Shaping a minibinder against a HicB-like antitoxin

The starting design is a helical minibinder of 71 residues, and it has no reliably modelled position on its target, a HicB-like antitoxin domain-containing protein from Oscillospiraceae. All structures and binding effects here are computed, so experiments could show something different.

Target sequence: MKLVYPVIFTEDPAGGYMAYVPDLEINTQGEDLAEAIAMARDAMGLVGIDMEDDGKPFPAPSQHVDCPTGGIVSLVDVDLVAYRSS

Starting binder sequence: SIEASRKLPKLAPYYRRVIKAKDKATSENQILIFSFPLKLLKKASKLDLSEEEKEEVKEMIETVEELLKQQ

Backbone model:
Amino acid sequence: MKLVYPVIFTEDPAGGYMAYVPDLEINTQGEDLAEAIAMARDAMGLVGIDMEDDGKPFPAPSQHVDCPTGGIVSLVDVDLVAYRSS
Amino acid sequence: SIEASRKLPKLAPYYRRVIKAKDKATSENQILIFSFPLKLLKKASKLDLSEEEKEEVKEMIETVEELLKQQ
């Protein structure tokens, strides 16, 4: 099962980046953008396997997300089969 | 610690999130930054966990909750 969701990345005043996945209500962070992307993908994997194991439907990816000025929106994917094996 | 996560591999993603949040926590962000790791830890009881793994989850929850009291 492959999931894809938009993720909003914003600079954290304390340094690094915050990452928000509105469709899954994930808040995470990284020391830089690369780590924030990795942490978001990992969180999507954890939430995804929990929903899959509970037999819950995955929410549809948002077609439009509001991005704060200076923020970055990117689609992030996770393969749940690969995530379970990691 | 990283050593504990290697011993209990099912819990490594949960433990990593607690450590990363602790490294980034400030008085301004700690409620937000710990909210998701704590939510995941409380849901981890739904995993097929050994008694050792259950105790480790409990200890991680207690650690996060104690950190939040230090505001």

Each step mutates the binder and compares the result with the parent sequence, meaning the best design so far.

Does R17D, in helix 1, sacrifice binding strength? Yes, predicted strength falls, and the starting design remains the parent. The mutation swaps a long, positive side chain for a short, negative one. Neither version settles on the target, so contacts cannot explain the loss, though extra negative charge may suit this acidic target poorly.

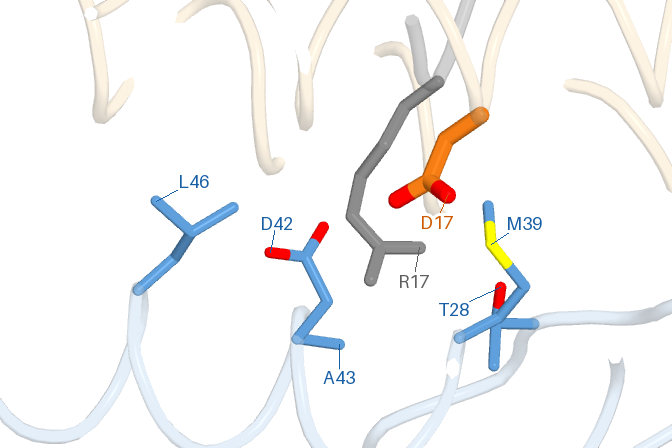
R17D near target T28, M39, D42, A43 and L46, with the old side chain gray, the new one orange and target residues blue. Throughout, dashed lines are the polar contacts of just the one model drawn; the description keeps to bonds found in a majority of the models.

What does P37L, in helix 2, do to binding? Predicted binding is greatly enhanced, and this variant becomes the parent sequence. The binder now takes a defined position, yet L37 makes no consistent contact with the target. Proline disrupts a helix's backbone hydrogen bonds, so leucine probably helps by letting helix 2 form properly and present its other side chains.

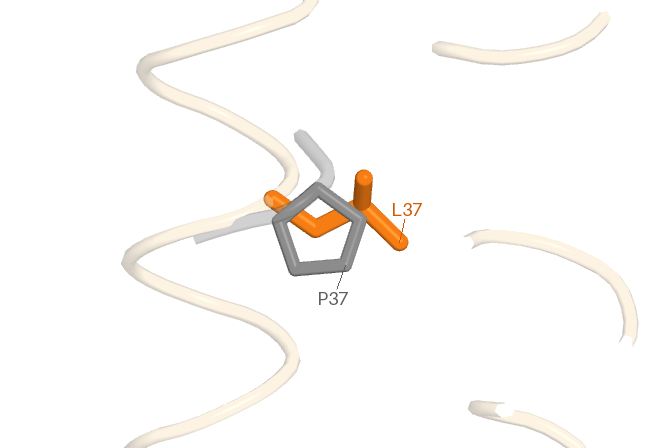
P37L, with no target residue near enough to draw.

Is the Y14F variant, changed in helix 1, a stronger binder? No, it is predicted to bind about as well, and the parent keeps Y14. Both rings rest against target L46, which suggests that the ring matters more than the hydroxyl in this arrangement.

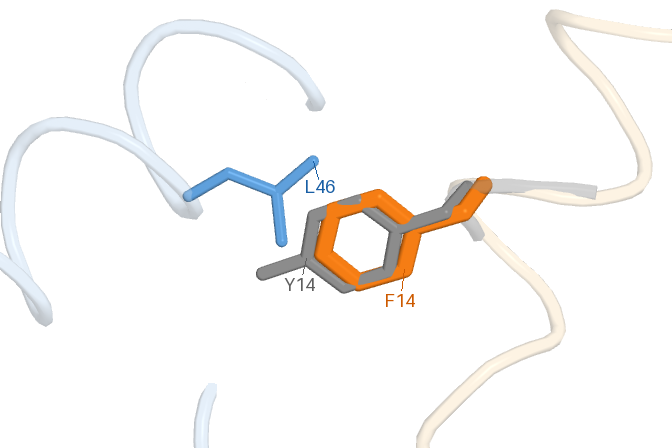
Y14F beside target L46.

Do K39Q and L40G, both in helix 2, cost binding strength? Yes, the predicted loss is large, and the pair is dropped. In the parent, K39 forms a salt bridge with target E25 and L40 lies against target L46, whereas the variant has no dependable placement. Glutamine removes the charge, while glycine removes a hydrophobic side chain and tends to loosen helices. Either could be responsible.

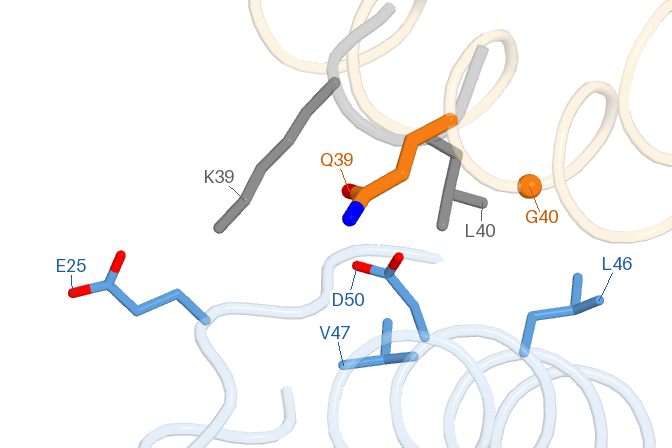
L40G and K39Q with target E25, L46, V47 and D50.

How does R17A affect binding? Predicted binding is sharply reduced, so R17 stays. In the parent it hydrogen-bonds to target T28 and the backbone of M39, lies against M39 and A43, and pairs with D42. Alanine only grazes M39, and binder K46 also loses its salt bridges to target D50 and D54. Arginine's reach and charge both appear useful here.

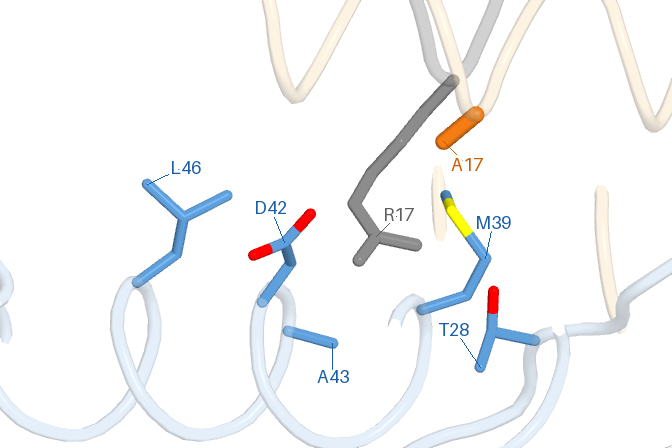
R17A with target T28, M39, D42, A43 and L46.

Does I33R, in helix 2, make a stronger binder? No, it is predicted to be far weaker, and is discarded. I33 nestles against target M18 and Q29, but with arginine the binder has no settled position. A long, charged side chain probably fits badly where a compact hydrophobic one was tucked in.

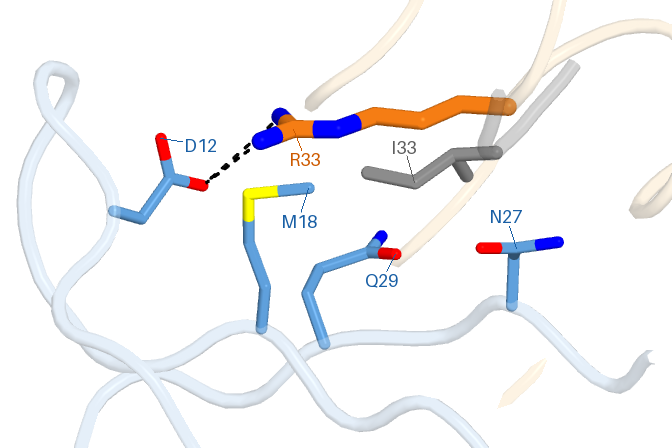
I33R with target D12, M18, N27 and Q29.

Is strength sacrificed by F36Y together with K43H, both in helix 2? Yes, predicted strength drops steeply, and neither is kept. F36 touches target I26, N27, A43 and V47, while tyrosine retains only I26 and N27. H43 still meets target D50, but with a hydrogen bond in place of lysine's salt bridge. A hydroxyl in a greasy site and a weakened charge pairing are both plausible causes.

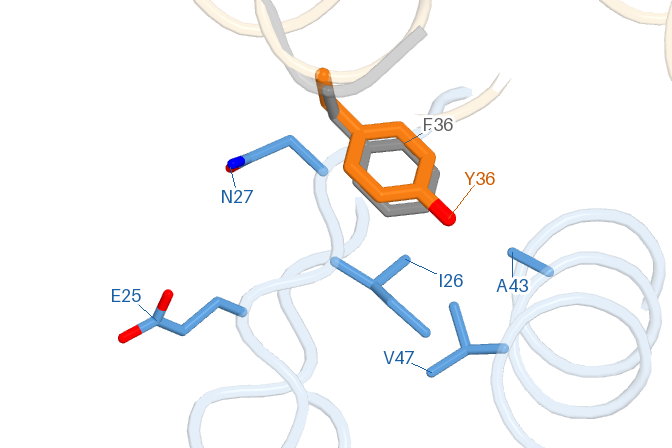
F36Y with target E25, I26, N27, A43 and V47.

What is the binding consequence of L32Y, in helix 2? Modelled binding is much reduced, and the parent stands. Leucine leans on target N27, whereas tyrosine finds no lasting contact and the binder shifts. Salt bridges from binder R16 and K20 to target D42 and E31 disappear, and new ones from K24 and K43 to target E35 and D54 evidently do not compensate. The ring may be too bulky for this spot.

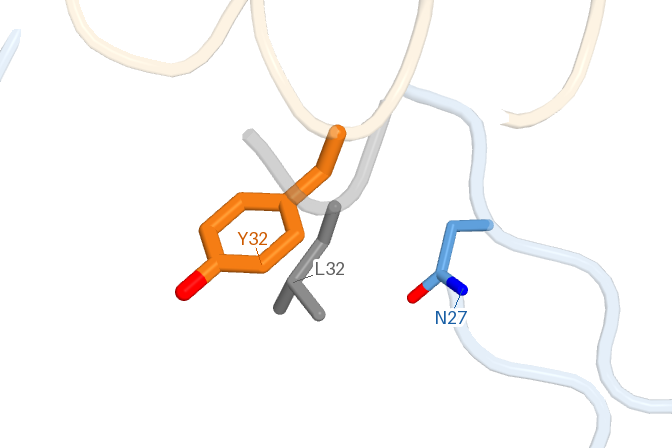
L32Y beside target N27.

Does combining T26L, in the loop after helix 1, with L32N give a stronger binder? No, the prediction is weaker binding, and both are dropped. T26 makes a backbone hydrogen bond to target D12 and touches P13, and leucine holds neither contact. N32 still meets target N27, but the binder moves and R17 loses its hydrogen bond to target T28. The loop's lost grip may be the cause, although the mutations are not separated.

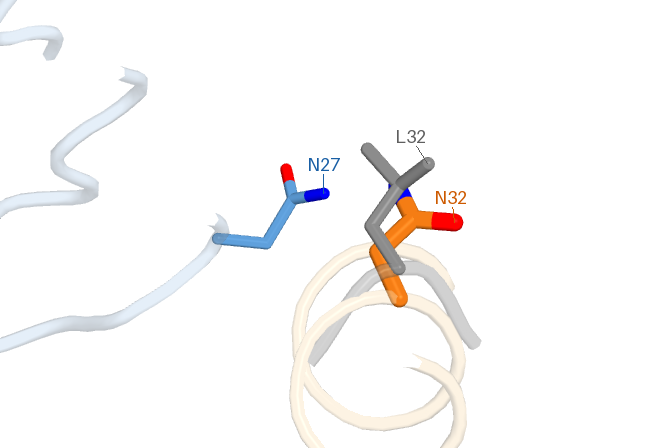
L32N beside target N27.

Does R17E give up binding strength? Yes, a great deal in the prediction, so arginine stays. Its network with target T28, M39, D42 and A43 gives way to a binder that cannot be placed with confidence. Glutamate would put a negative charge near target D42, and repulsion would fit the earlier result with aspartate too.

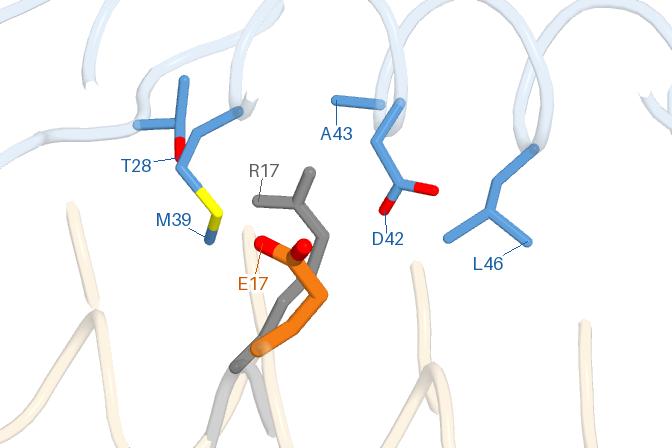
R17E, overlaid on the parent's pose, with target T28, M39, D42, A43 and L46.

What happens to binding with Q30R in helix 2 and E56Q in helix 3? Predicted binding is enhanced, and both enter the parent sequence. Neither position holds a contact with the target before or after, and binder P13 and R16 actually lose contacts with target L46 and D42. Contacts therefore do not explain the gain. Both mutations make the binder more positive, which may suit an acidic target, but neither can be credited alone.

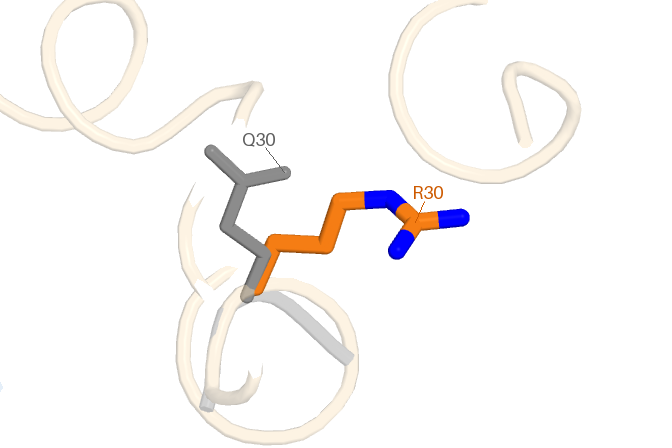
Q30R, with no target residue within drawing distance.

Is a variant with K20E in helix 1 and F36Y a stronger binder? No, it is expected to be far weaker, and is set aside. In the parent, K20 pairs with target E35 and touches M39, while F36 sits among target I26, N27, A43 and V47. The variant has no reliable position. Charge reversal beside E35 is one suspect, and the tyrosine, present in an earlier losing pair, is another.

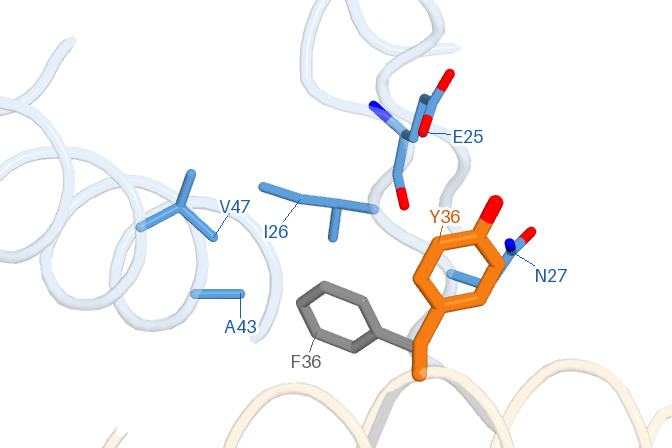
F36Y, overlaid on the parent's pose, with target E25, I26, N27, A43 and V47.

Do R17M and K20Y together sacrifice strength? Yes, predicted strength declines, and the parent is unchanged. Methionine lies against target M39, D42 and A43 but lacks arginine's hydrogen bonds and salt bridge. Y20 trades the pairing with target E35 for contacts with Q29, G30 and E31, including a hydrogen bond to the G30 backbone. Binder R16 picks up the bridge to D42, yet the new contacts apparently fall short of replacing the lost positive charges.

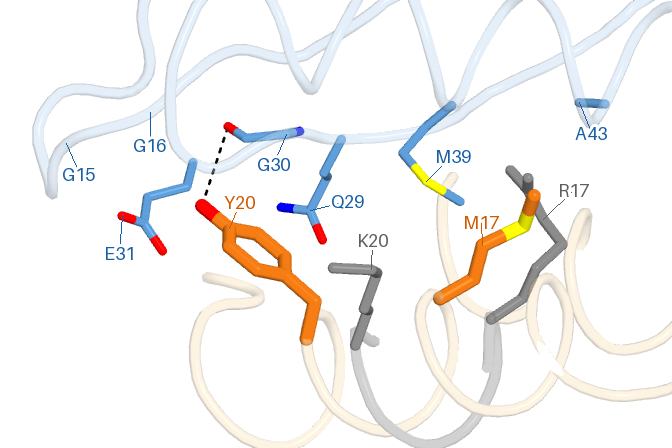
R17M and K20Y with target G15, G16, Q29, G30, E31, M39 and A43.

What does P9A, in helix 1, mean for binding? Predicted binding is greatly enhanced, and the mutation joins the parent sequence. Neither residue has a consistent target contact, but the binder repositions. K7 now lies against target I49 and D50 and forms a salt bridge with D50. R17 gives up its hydrogen bonds to target T28 and M39 and pairs with E35, which K20 releases. Removing proline probably makes helix 1 more regular, letting its early turns reach the target.

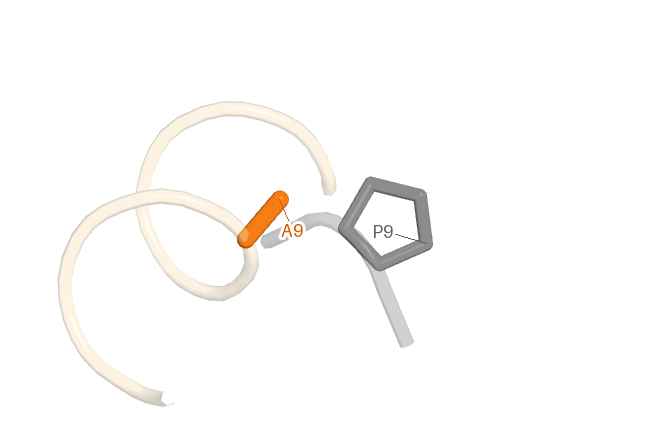
P9A, with no target residue close enough to show.

Does L32K yield a stronger binder? No, it is predicted to bind about as well, and L32 stays. Lysine leans on target N27 as leucine does, while binder K7 shifts its packing from target D50 to D53. The position seems to accept a flexible, charged side chain more readily than tyrosine's ring.

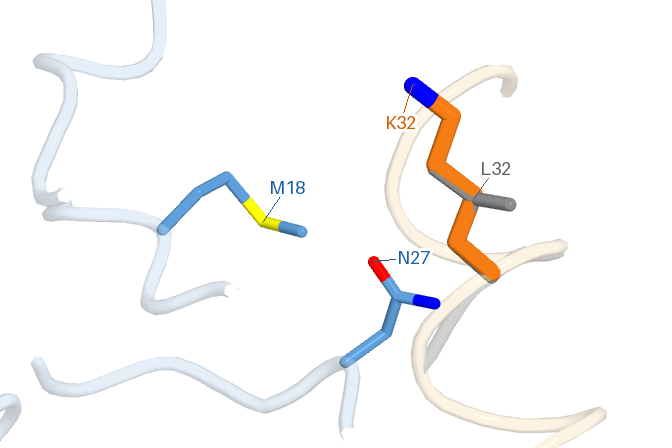
L32K with target M18 and N27.

Does L11M, in helix 1, sacrifice binding strength? No, predicted strength is preserved, though without a gain the parent keeps L11. Leucine sits against target L46, which methionine only brushes, and binder L40 also loses touch with L46. New contacts from binder K10 to target R84 and from K24 to target G16 and E31 may offset this.

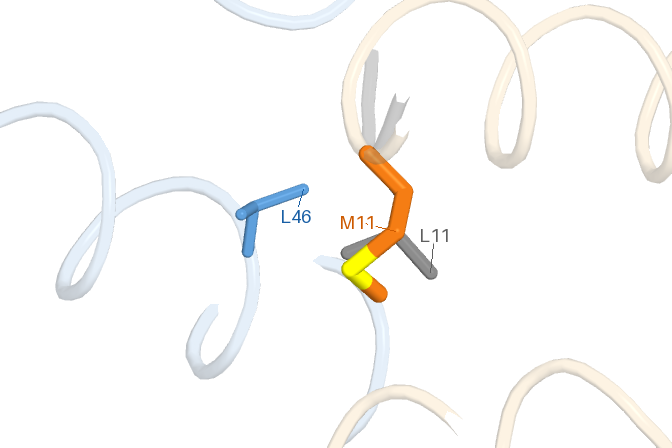
L11M beside target L46.

How does binding respond to E3Q, in helix 1, combined with L32Q? Predicted binding is essentially unaltered, and neither is adopted. E3 forms a salt bridge with target R84 but also sits near the like charge of D53, so glutamine removes an attraction and a repulsion that may cancel. Q32 keeps the contact with target N27. Binder K39 loses its bridge to target E25 without an evident net cost.

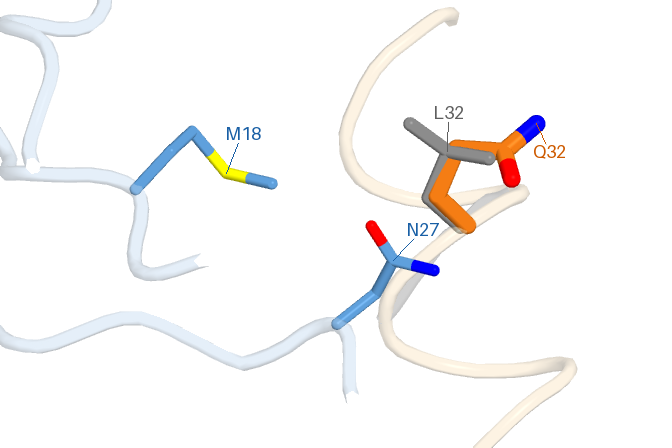
L32Q with target M18 and N27.

The best design overall is the parent sequence established by P9A, which carries P9A, Q30R, P37L and E56Q. It has a confidently modelled interface and is predicted to bind far better than the start, although none of these mutated residues holds a steady contact with the target.

Final binder sequence: SIEASRKLAKLAPYYRRVIKAKDKATSENRILIFSFLLKLLKKASKLDLSEEEKEQVKEMIETVEELLKQQ

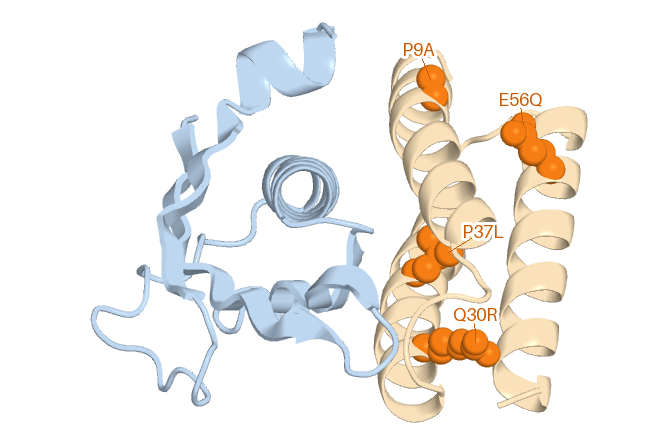
The final complex, with the target pale blue, the binder pale orange and the side chains that differ from the start as orange spheres.

For this target, the predictions favor well-formed helices that present a hydrophobic core bordered by positive charge. Binder F36 supplies a nonpolar ring against target I26, N27, A43 and V47, and I33 a compact hydrophobic side chain against M18, T28 and Q29. Binder L11, Y14 and L40 gather around target L46. Y14 also hydrogen-bonds to target T28 in the final arrangement, where phenylalanine is untested.

At the border, the predictions favor arginine at binder position 17, which fares better than every replacement tried. Binder K7 pairs with target D50 and D53, K39 with E25, and K43 with D54, though these lysines are not tested singly. Binder T26 and N29 hydrogen-bond to target D12, and K10 to Y83 and S86. Position 32 accepts leucine, lysine or, alongside E3Q, glutamine.

The predictions argue against proline at binder positions 9 and 37, acidic residues or alanine at 17, arginine at 33 and tyrosine at 32. They also disfavor glycine at 40, glutamate at 20, leucine at 26 and tyrosine at 36, with less certainty, because each appears only alongside another mutation.